Side-chain swaps in an antibody Fv against an HPr family phosphocarrier protein

The target is an HPr family phosphocarrier protein from Bacillota: MIKQNIKFLTTGQFLTFSHTCKNLSSDVRIQDLENHNRVDINGKDLSELATIQLGLPFLLVIHGEDEKMARRMLKKYCA

The starting Fv, with its heavy (H:) and light (L:) chains each numbered sequentially: VH: QITLKESGPTLVKPTQTLTLTCTFSGFSLSTGPYGVSWIRQPPGKALEWLASILTEDVKFYNPSLKSRLTVTKDTSKNQVVLTMTNMDPVDTATYYCARQDESGLDYWGQGTLVTVSS VL: DIQMTQSPSSLSTSVGDRVTITCRASQDIFTAFAWYQQKPGKAPKLLIYDASSLQSGVASRFSGSGSGTDFTFTISSLQPEDVATYFCQQLFAPPLTFGQGTKLEIK

Predicted complex (target, then binder):
Amino acid sequence: MIKQNIKFLTTGQFLTFSHTCKNLSSDVRIQDLENHNRVDINGKDLSELATIQLGLPFLLVIHGEDEKMARRMLKKYCA
Amino acid sequence: QITLKESGPTLVKPTQTLTLTCTFSGFSLSTGPYGVSWIRQPPGKALEWLASILTEDVKFYNPSLKSRLTVTKDTSKNQVVLTMTNMDPVDTATYYCARQDESGLDYWGQGTLVTVSS
Amino acid sequence: DIQMTQSPSSLSTSVGDRVTITCRASQDIFTAFAWYQQKPGKAPKLLIYDASSLQSGVASRFSGSGSGTDFTFTISSLQPEDVATYFCQQLFAPPLTFGQGTKLEIK
């Protein structure tokens, strides 16, 4: 299981992110950094991604067989 | 080669509904990380973003025009359709469709001038 | 809505001169920002994305810098083919607003 901080700056980044995630076998989640678990978004679902606020940091959670490759491919969104 | 082209009426009467079609080639709205945006430019004035449609039917509208705008797509025909209701002479502009990617609006159609006049 | 204010509105200068155009956002947009060139009767062309990244196929004399609210576009040495109107755009939040444009002419 991999956990990293992540931030999106444009709706175009949601497009590329979800497209990349759909090509992965890992489960990819976007969660809030607070311990409230109010945000839990499927990284493969563009409609869910489009609900999060741009410019704010979130927690990227990756779990699966290709999680190391997934981290490498999603690194550009991580601070 | 990526191309987009706007089609539809060039003259519309006040109160009528404008329907514009963007026909594109060289990319897909079903599988790729792309969207299509509509932008207009009144003669000699600034560009105004109208709407975007992405994959999975995710849509964004300019809030000032949202009640008048509808954007739809037909991915099998590589088409996006903009509908704008209750046209007024102030809506006279060149209307563009453009491909949206992660970077912005990277490919544009040539535009179509729509005149709204009695 | 995020307003984008360009400066100057027009500029007249000589071939070979350095050109600087600025754009100010009414709030922090980080680097969610692009520059476009529009020649008379033509559609806009994307030049700079992410505030400072050069679009493929765009001449290296064009550059962009800035983040947050203040952004700068530079032509290092003006060429005759650079006569155009230049627009900035914020891509941070809908409506994806454009600046009012800067018309560049040669003396």

All structures and outcomes here are computed predictions, and no affinity has been measured.

The first variant, H:Asp101→Gln + H:Glu102→Met, is expected to hurt badly. In the starting CDR-H3, H:Asp101 only grazes target Gly12, but H:Glu102 lies against target Gly12, Gln13 and Thr16, hydrogen-bonds to Thr16 and Tyr77, and forms a salt bridge with Lys76. The variant cannot be placed reliably on the target. Losing the carboxylate is the likely cause, though the two swaps are not separated.

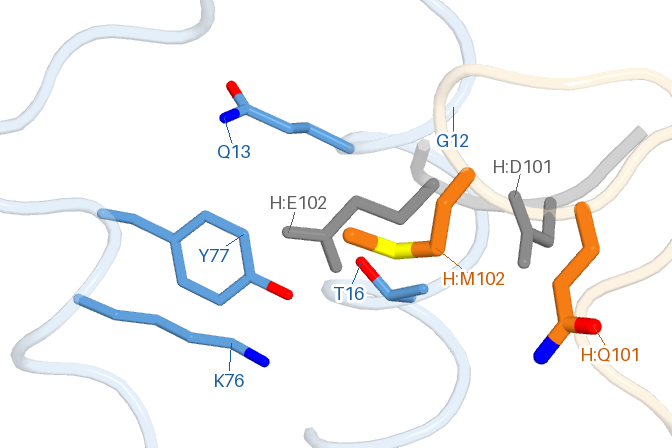
H:Asp101→Gln + H:Glu102→Met, with old side chains in gray, new ones in orange, and target Gly12, Gln13, Thr16, Lys76 and Tyr77 in blue. In every panel, a dashed line is a polar contact in that particular model; the text goes by what most predictions agree on, which may be fewer bonds.

L:Phe92→Trp is also expected to hurt a great deal. This CDR-L3 phenylalanine rests on a target loop at Leu54 and Gly55, and with tryptophan no convincing binding mode emerges. The indole may be too large for a spot so close to the target backbone.

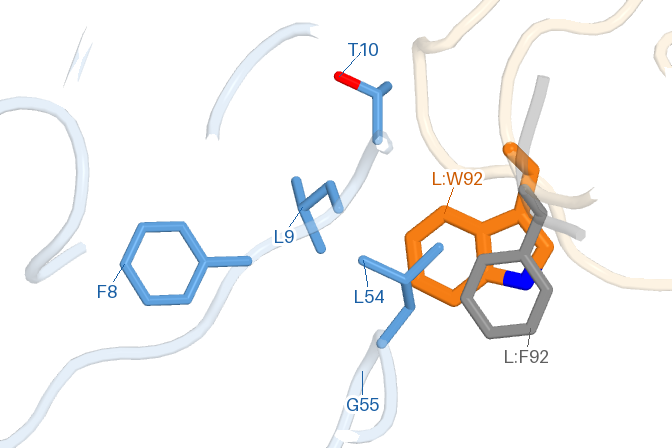
L:Phe92→Trp beside target Phe8, Leu9, Thr10, Leu54 and Gly55.

In CDR-L1, L:Thr31→Ile is expected to hurt. Threonine and isoleucine both just brush target Leu9, so the contacts do not explain the loss.

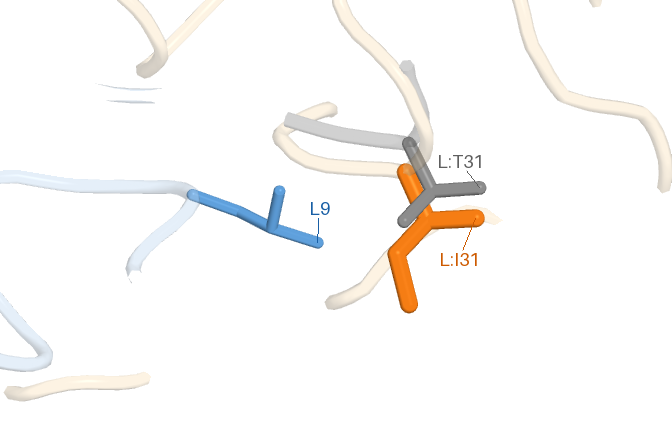
L:Thr31→Ile next to target Leu9.

L:Phe92→Tyr is expected to hurt as well. The ring stays on target Leu54 and Gly55, and the residue gains a hydrogen bond to the Leu54 backbone. That bond perhaps fails to repay the cost of taking a hydroxyl out of water.

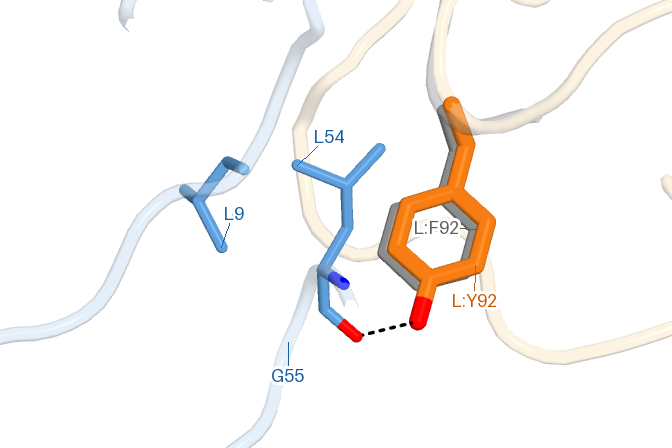
L:Phe92→Tyr with target Leu9, Leu54 and Gly55.

H:Tyr34→Phe should make little difference. With or without its hydroxyl, this CDR-H1 ring hardly reaches target Leu15. The starting Fv remains the best design so far.

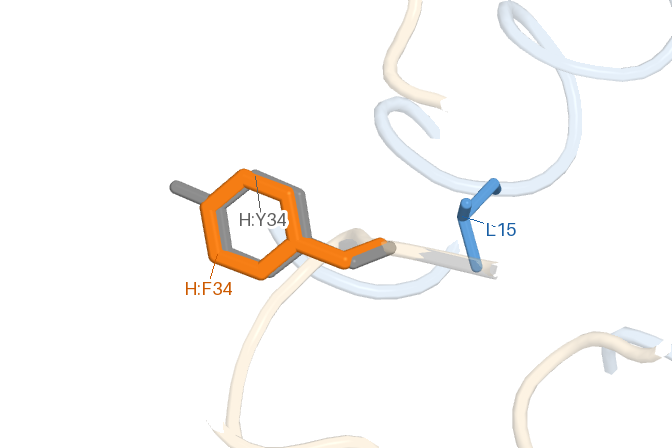
H:Tyr34→Phe near target Leu15.

Together, H:Val58→Leu + H:Glu102→Asp are expected to hurt. In CDR-H2, the leucine keeps target Leu46 and trades Ser47 for Ala50, while H:Leu54 loses its own packing on Leu46. The aspartate retains the salt bridge to target Lys76 and adds a backbone hydrogen bond to Thr10, but drops those to Thr16 and Tyr77. Either swap could be responsible.

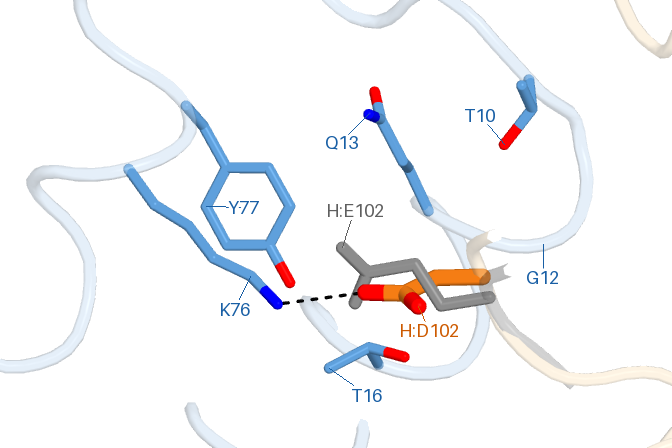
H:Glu102→Asp among target Thr10, Gly12, Gln13, Thr16, Lys76 and Tyr77.

H:Phe60→Tyr + H:Asp101→Ser is expected to help, and both swaps enter the best design so far. The contacts give no clear reason: the ring at H:60 still sits on target Thr11, and H:101 still only skims Gly12. Removing a negative charge beside H:Glu102 might matter, but neither swap can be credited alone.

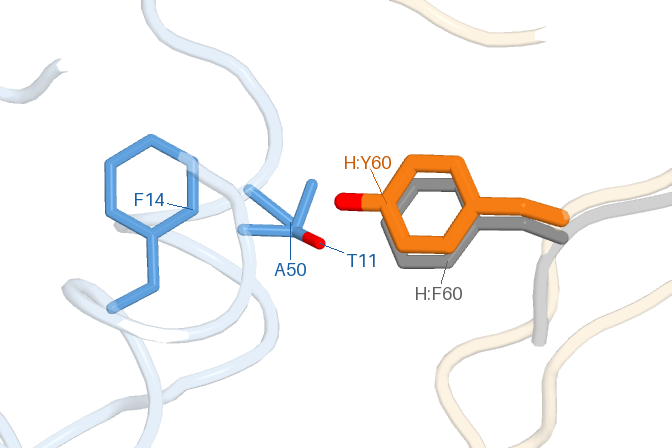
H:Phe60→Tyr with target Thr11, Phe14 and Ala50.

On that background, H:Gln100→Leu is expected to help and is carried forward. The CDR-H3 glutamine hydrogen-bonds to target Thr11, whereas leucine makes only light contact with Thr11 and Leu15. A nonpolar side chain may suit this face of the helix, with its threonine methyl and leucine, well enough to outweigh the lost bond.

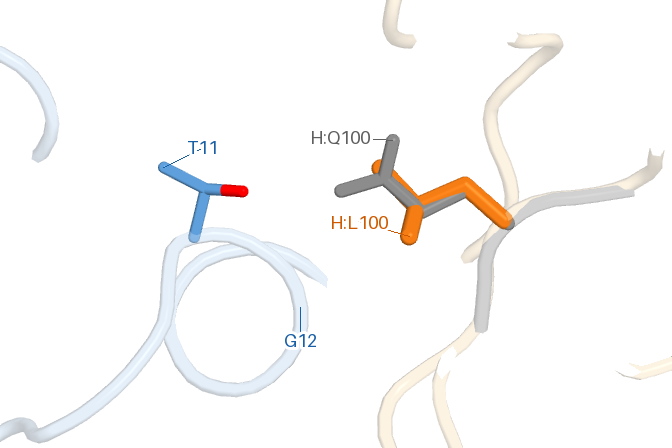
H:Gln100→Leu beside target Thr11 and Gly12.

L:Phe30→Gly is expected to hurt severely. The CDR-L1 ring covers target Leu9 and Gly55, and glycine keeps no lasting contact with the target. The lost hydrophobic packing is the likely cost, possibly compounded by a more flexible loop.

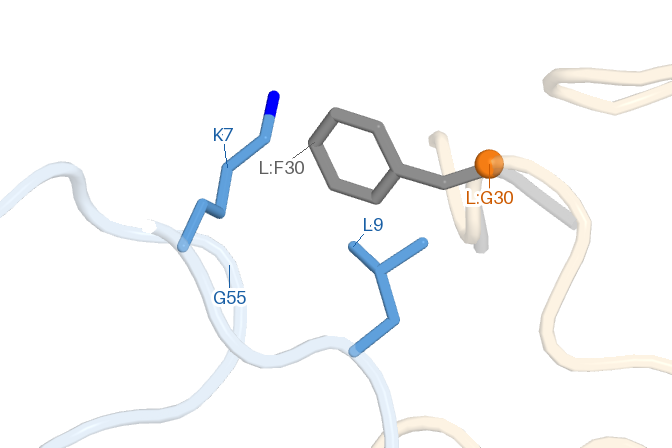
L:Phe30→Gly with target Lys7, Leu9 and Gly55.

The CDR-H2 pair H:Thr55→Trp + H:Tyr60→Gln is expected to hurt greatly. Beforehand, H:Thr55 sits just within reach of target Leu15 and Leu46, and H:Tyr60 leans on Thr11. Afterward, the model gives no trustworthy arrangement of the complex. Crowding by the indole, loss of the tyrosine ring, or both could account for this.

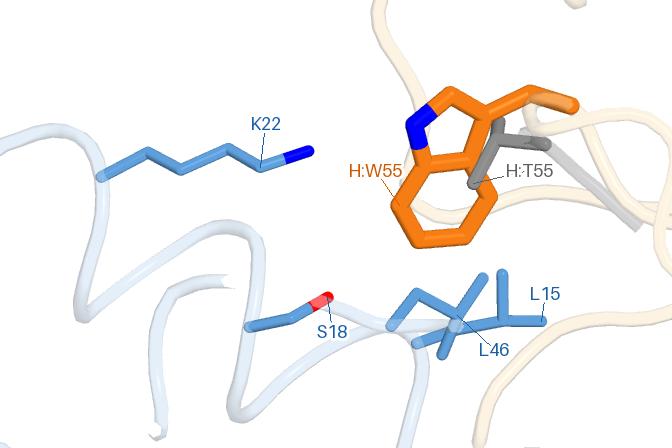
H:Thr55→Trp, with the variant superposed on the earlier design's pose, near target Leu15, Ser18, Lys22 and Leu46.

L:Leu96→Trp is expected to help, and it joins the best design so far. The CDR-L3 leucine has no consistent target contact, but tryptophan reaches across to pack against target Thr11. H:Leu100 now also settles onto target Leu15, which suggests that the indole fills a gap and firms up the neighboring packing.

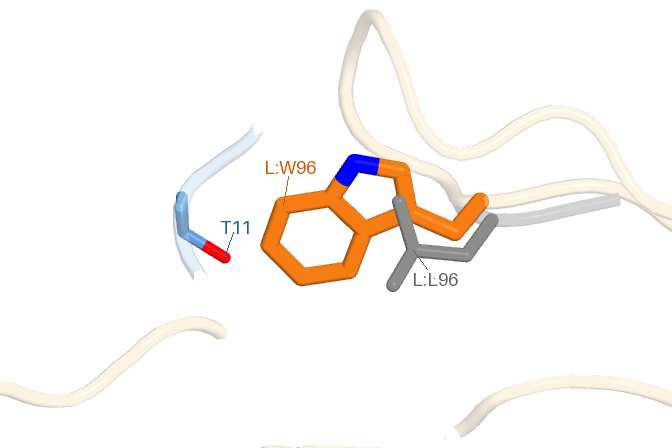
L:Leu96→Trp next to target Thr11.

The variant H:Pro33→Gln + H:Leu100→Val is expected to hurt badly. Proline lies on target Leu15 and His19, while glutamine shifts to Thr16 and His19. The shorter valine also leaves Leu15, merely grazing Thr11 and Gly12. Elsewhere, H:Leu54 loses its packing on target Leu46 and H:Glu56 its hydrogen bond to that residue's backbone. New contacts, including H:Thr55 on target Leu15, apparently cannot make up for the disturbed hydrophobic patch.

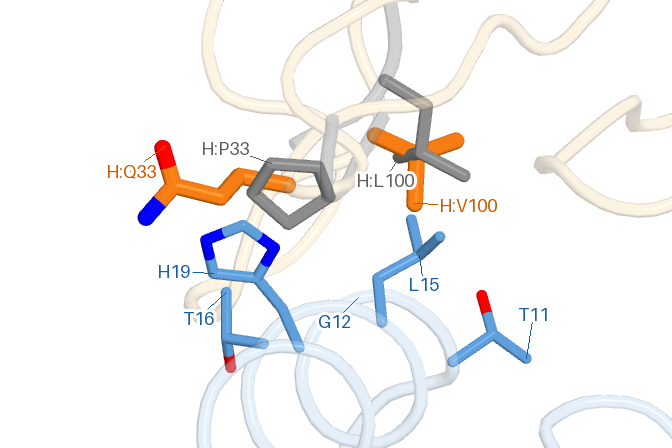
H:Pro33→Gln + H:Leu100→Val along target Thr11, Gly12, Leu15, Thr16 and His19.

H:Leu54→Tyr is expected to be roughly neutral and is not kept. Tyrosine preserves the packing on target Leu15 and Leu46, and adds both packing and a hydrogen bond at Thr11. However, H:Leu100 comes away from Leu15, so gain and loss may cancel.

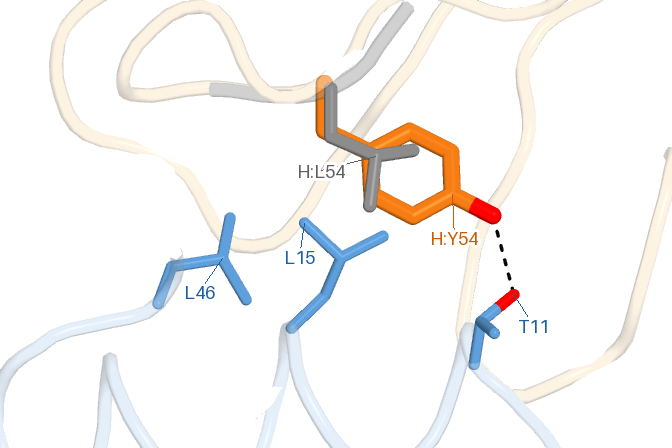
H:Leu54→Tyr with target Thr11, Leu15 and Leu46.

Combining H:Val58→Gln + L:Phe92→His is expected to hurt a great deal. In the best design so far, the valine sits against target Leu46, Ser47 and Ala50, and the phenylalanine against Leu9, Leu54 and Gly55. The variant docks differently: glutamine only brushes target Lys22, Lys44, Asp45 and Leu46, while histidine meets Thr51 and hydrogen-bonds to the Ala50 backbone. These nonpolar side chains probably help set the Fv's orientation.

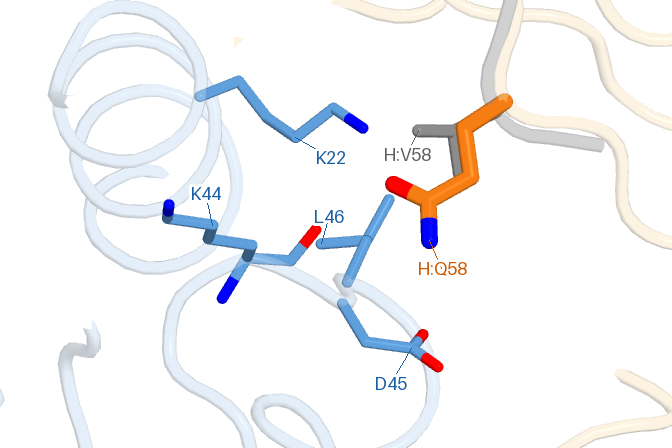
H:Val58→Gln, with the old binder superposed on the new pose, near target Lys22, Lys44, Asp45 and Leu46.

At the same positions, H:Val58→Thr + L:Phe92→Asp is expected to hurt severely too. The packing around target Leu46 and Leu54 gives way to a complex that cannot be modelled with confidence. Threonine roughly keeps valine's shape, so a charge facing target Leu9 and Leu54 seems the greater liability, though neither swap is tested alone.

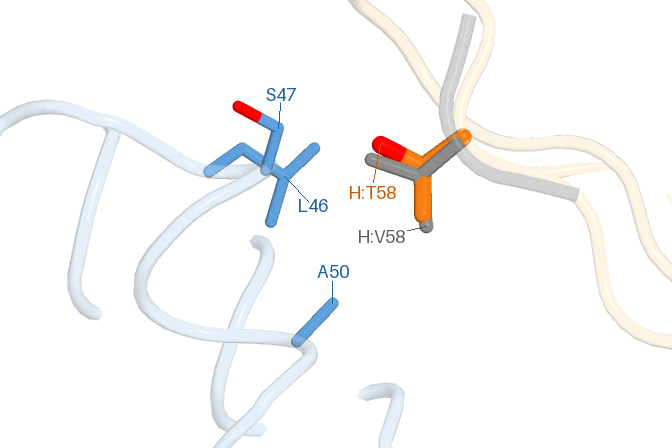
H:Val58→Thr beside target Leu46, Ser47 and Ala50.

In CDR-H1, H:Gly32→Arg is expected to hurt. Both residues make only glancing contact with target His19, leaving the result unexplained by the interface. The loop may need glycine's backbone freedom just before H:Pro33.

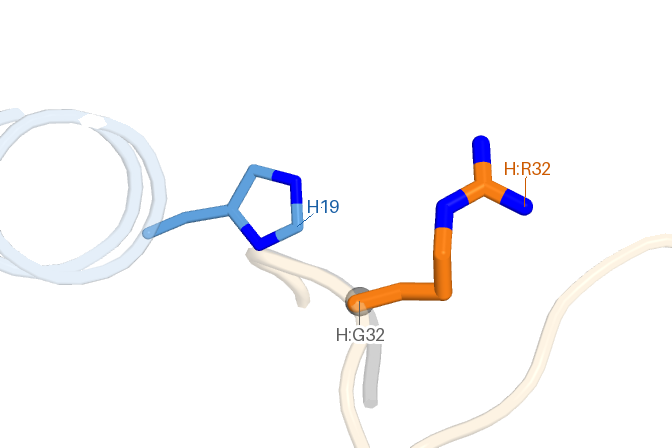
H:Gly32→Arg near target His19.

On its own, H:Glu102→Asp is expected to hurt. Aspartate still touches target Gly12 and Thr16 and hydrogen-bonds to Thr16, but loses the packing on Gln13 and Tyr77, the hydrogen bond to Tyr77 and the salt bridge with Lys76. Since the charge is unchanged, glutamate's extra methylene seems necessary to reach all these partners at once.

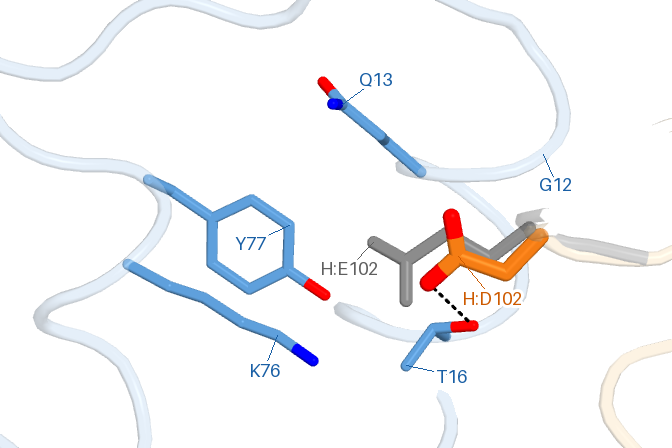
H:Glu102→Asp among target Gly12, Gln13, Thr16, Lys76 and Tyr77.

H:Ser101→Phe is expected to hurt greatly. Serine skims target Gly12 and phenylalanine only skims Thr16, but the surrounding contacts shift. H:Leu100 leaves target Leu15, and H:Glu102 no longer packs against Gly12 and Gln13. The bulky ring probably displaces CDR-H3, at a cost that gains such as H:Pro33 on target Thr16 do not recover.

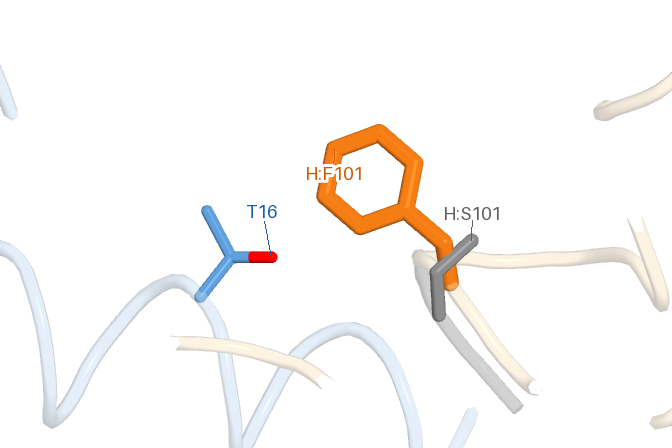
H:Ser101→Phe next to target Thr16.

The best design overall carries H:Phe60→Tyr + H:Gln100→Leu + H:Asp101→Ser + L:Leu96→Trp. Its interface is modelled with confidence, and it is predicted to be far better than the start.

Its sequence is: VH: QITLKESGPTLVKPTQTLTLTCTFSGFSLSTGPYGVSWIRQPPGKALEWLASILTEDVKYYNPSLKSRLTVTKDTSKNQVVLTMTNMDPVDTATYYCARLSESGLDYWGQGTLVTVSS VL: DIQMTQSPSSLSTSVGDRVTITCRASQDIFTAFAWYQQKPGKAPKLLIYDASSLQSGVASRFSGSGSGTDFTFTISSLQPEDVATYFCQQLFAPPWTFGQGTKLEIK

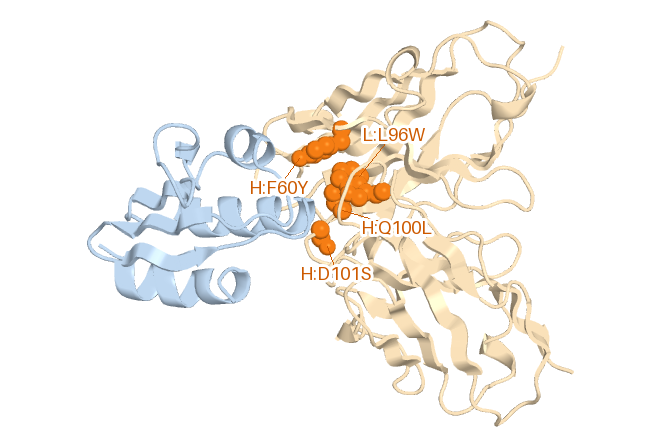
The whole final complex, with the target in pale blue, the binder in pale orange, and side chains that differ from the start as orange spheres.

The predictions favor a binder that covers this target's nonpolar patches with closely fitting side chains. Target Thr11 takes aromatic rings from H:Tyr60 and L:Trp96, while the surface around Leu15 and Leu46 takes H:Pro33, H:Leu54, H:Val58 and H:Leu100, with tyrosine tolerated at H:54. The target loops bearing Leu9, Leu54 and Gly55 are covered by L:Phe30, L:Ala32 and L:Phe92, and phenylalanine is preferred at L:92 over both tyrosine and tryptophan.

The favored polar anchors are glutamates. H:Glu102 has the length to join target Thr16, Lys76 and Tyr77. H:Glu56, which is never varied, pairs with target Lys22 and bonds to the Leu46 backbone, despite lying near the like charge of Asp45. The backbone of H:Thr31 adds a hydrogen bond to target His19.

The predictions argue against stripping the ring from L:30, making H:58 and L:92 polar together, or shortening H:Glu102. They also favor leaving H:Gly32, H:Ser101 and L:Thr31 small, since the larger side chains tried there hurt while making no firm target contact of their own. An added hydrogen bond is no guarantee of improvement on this surface, where well-fitted nonpolar packing appears to count for more.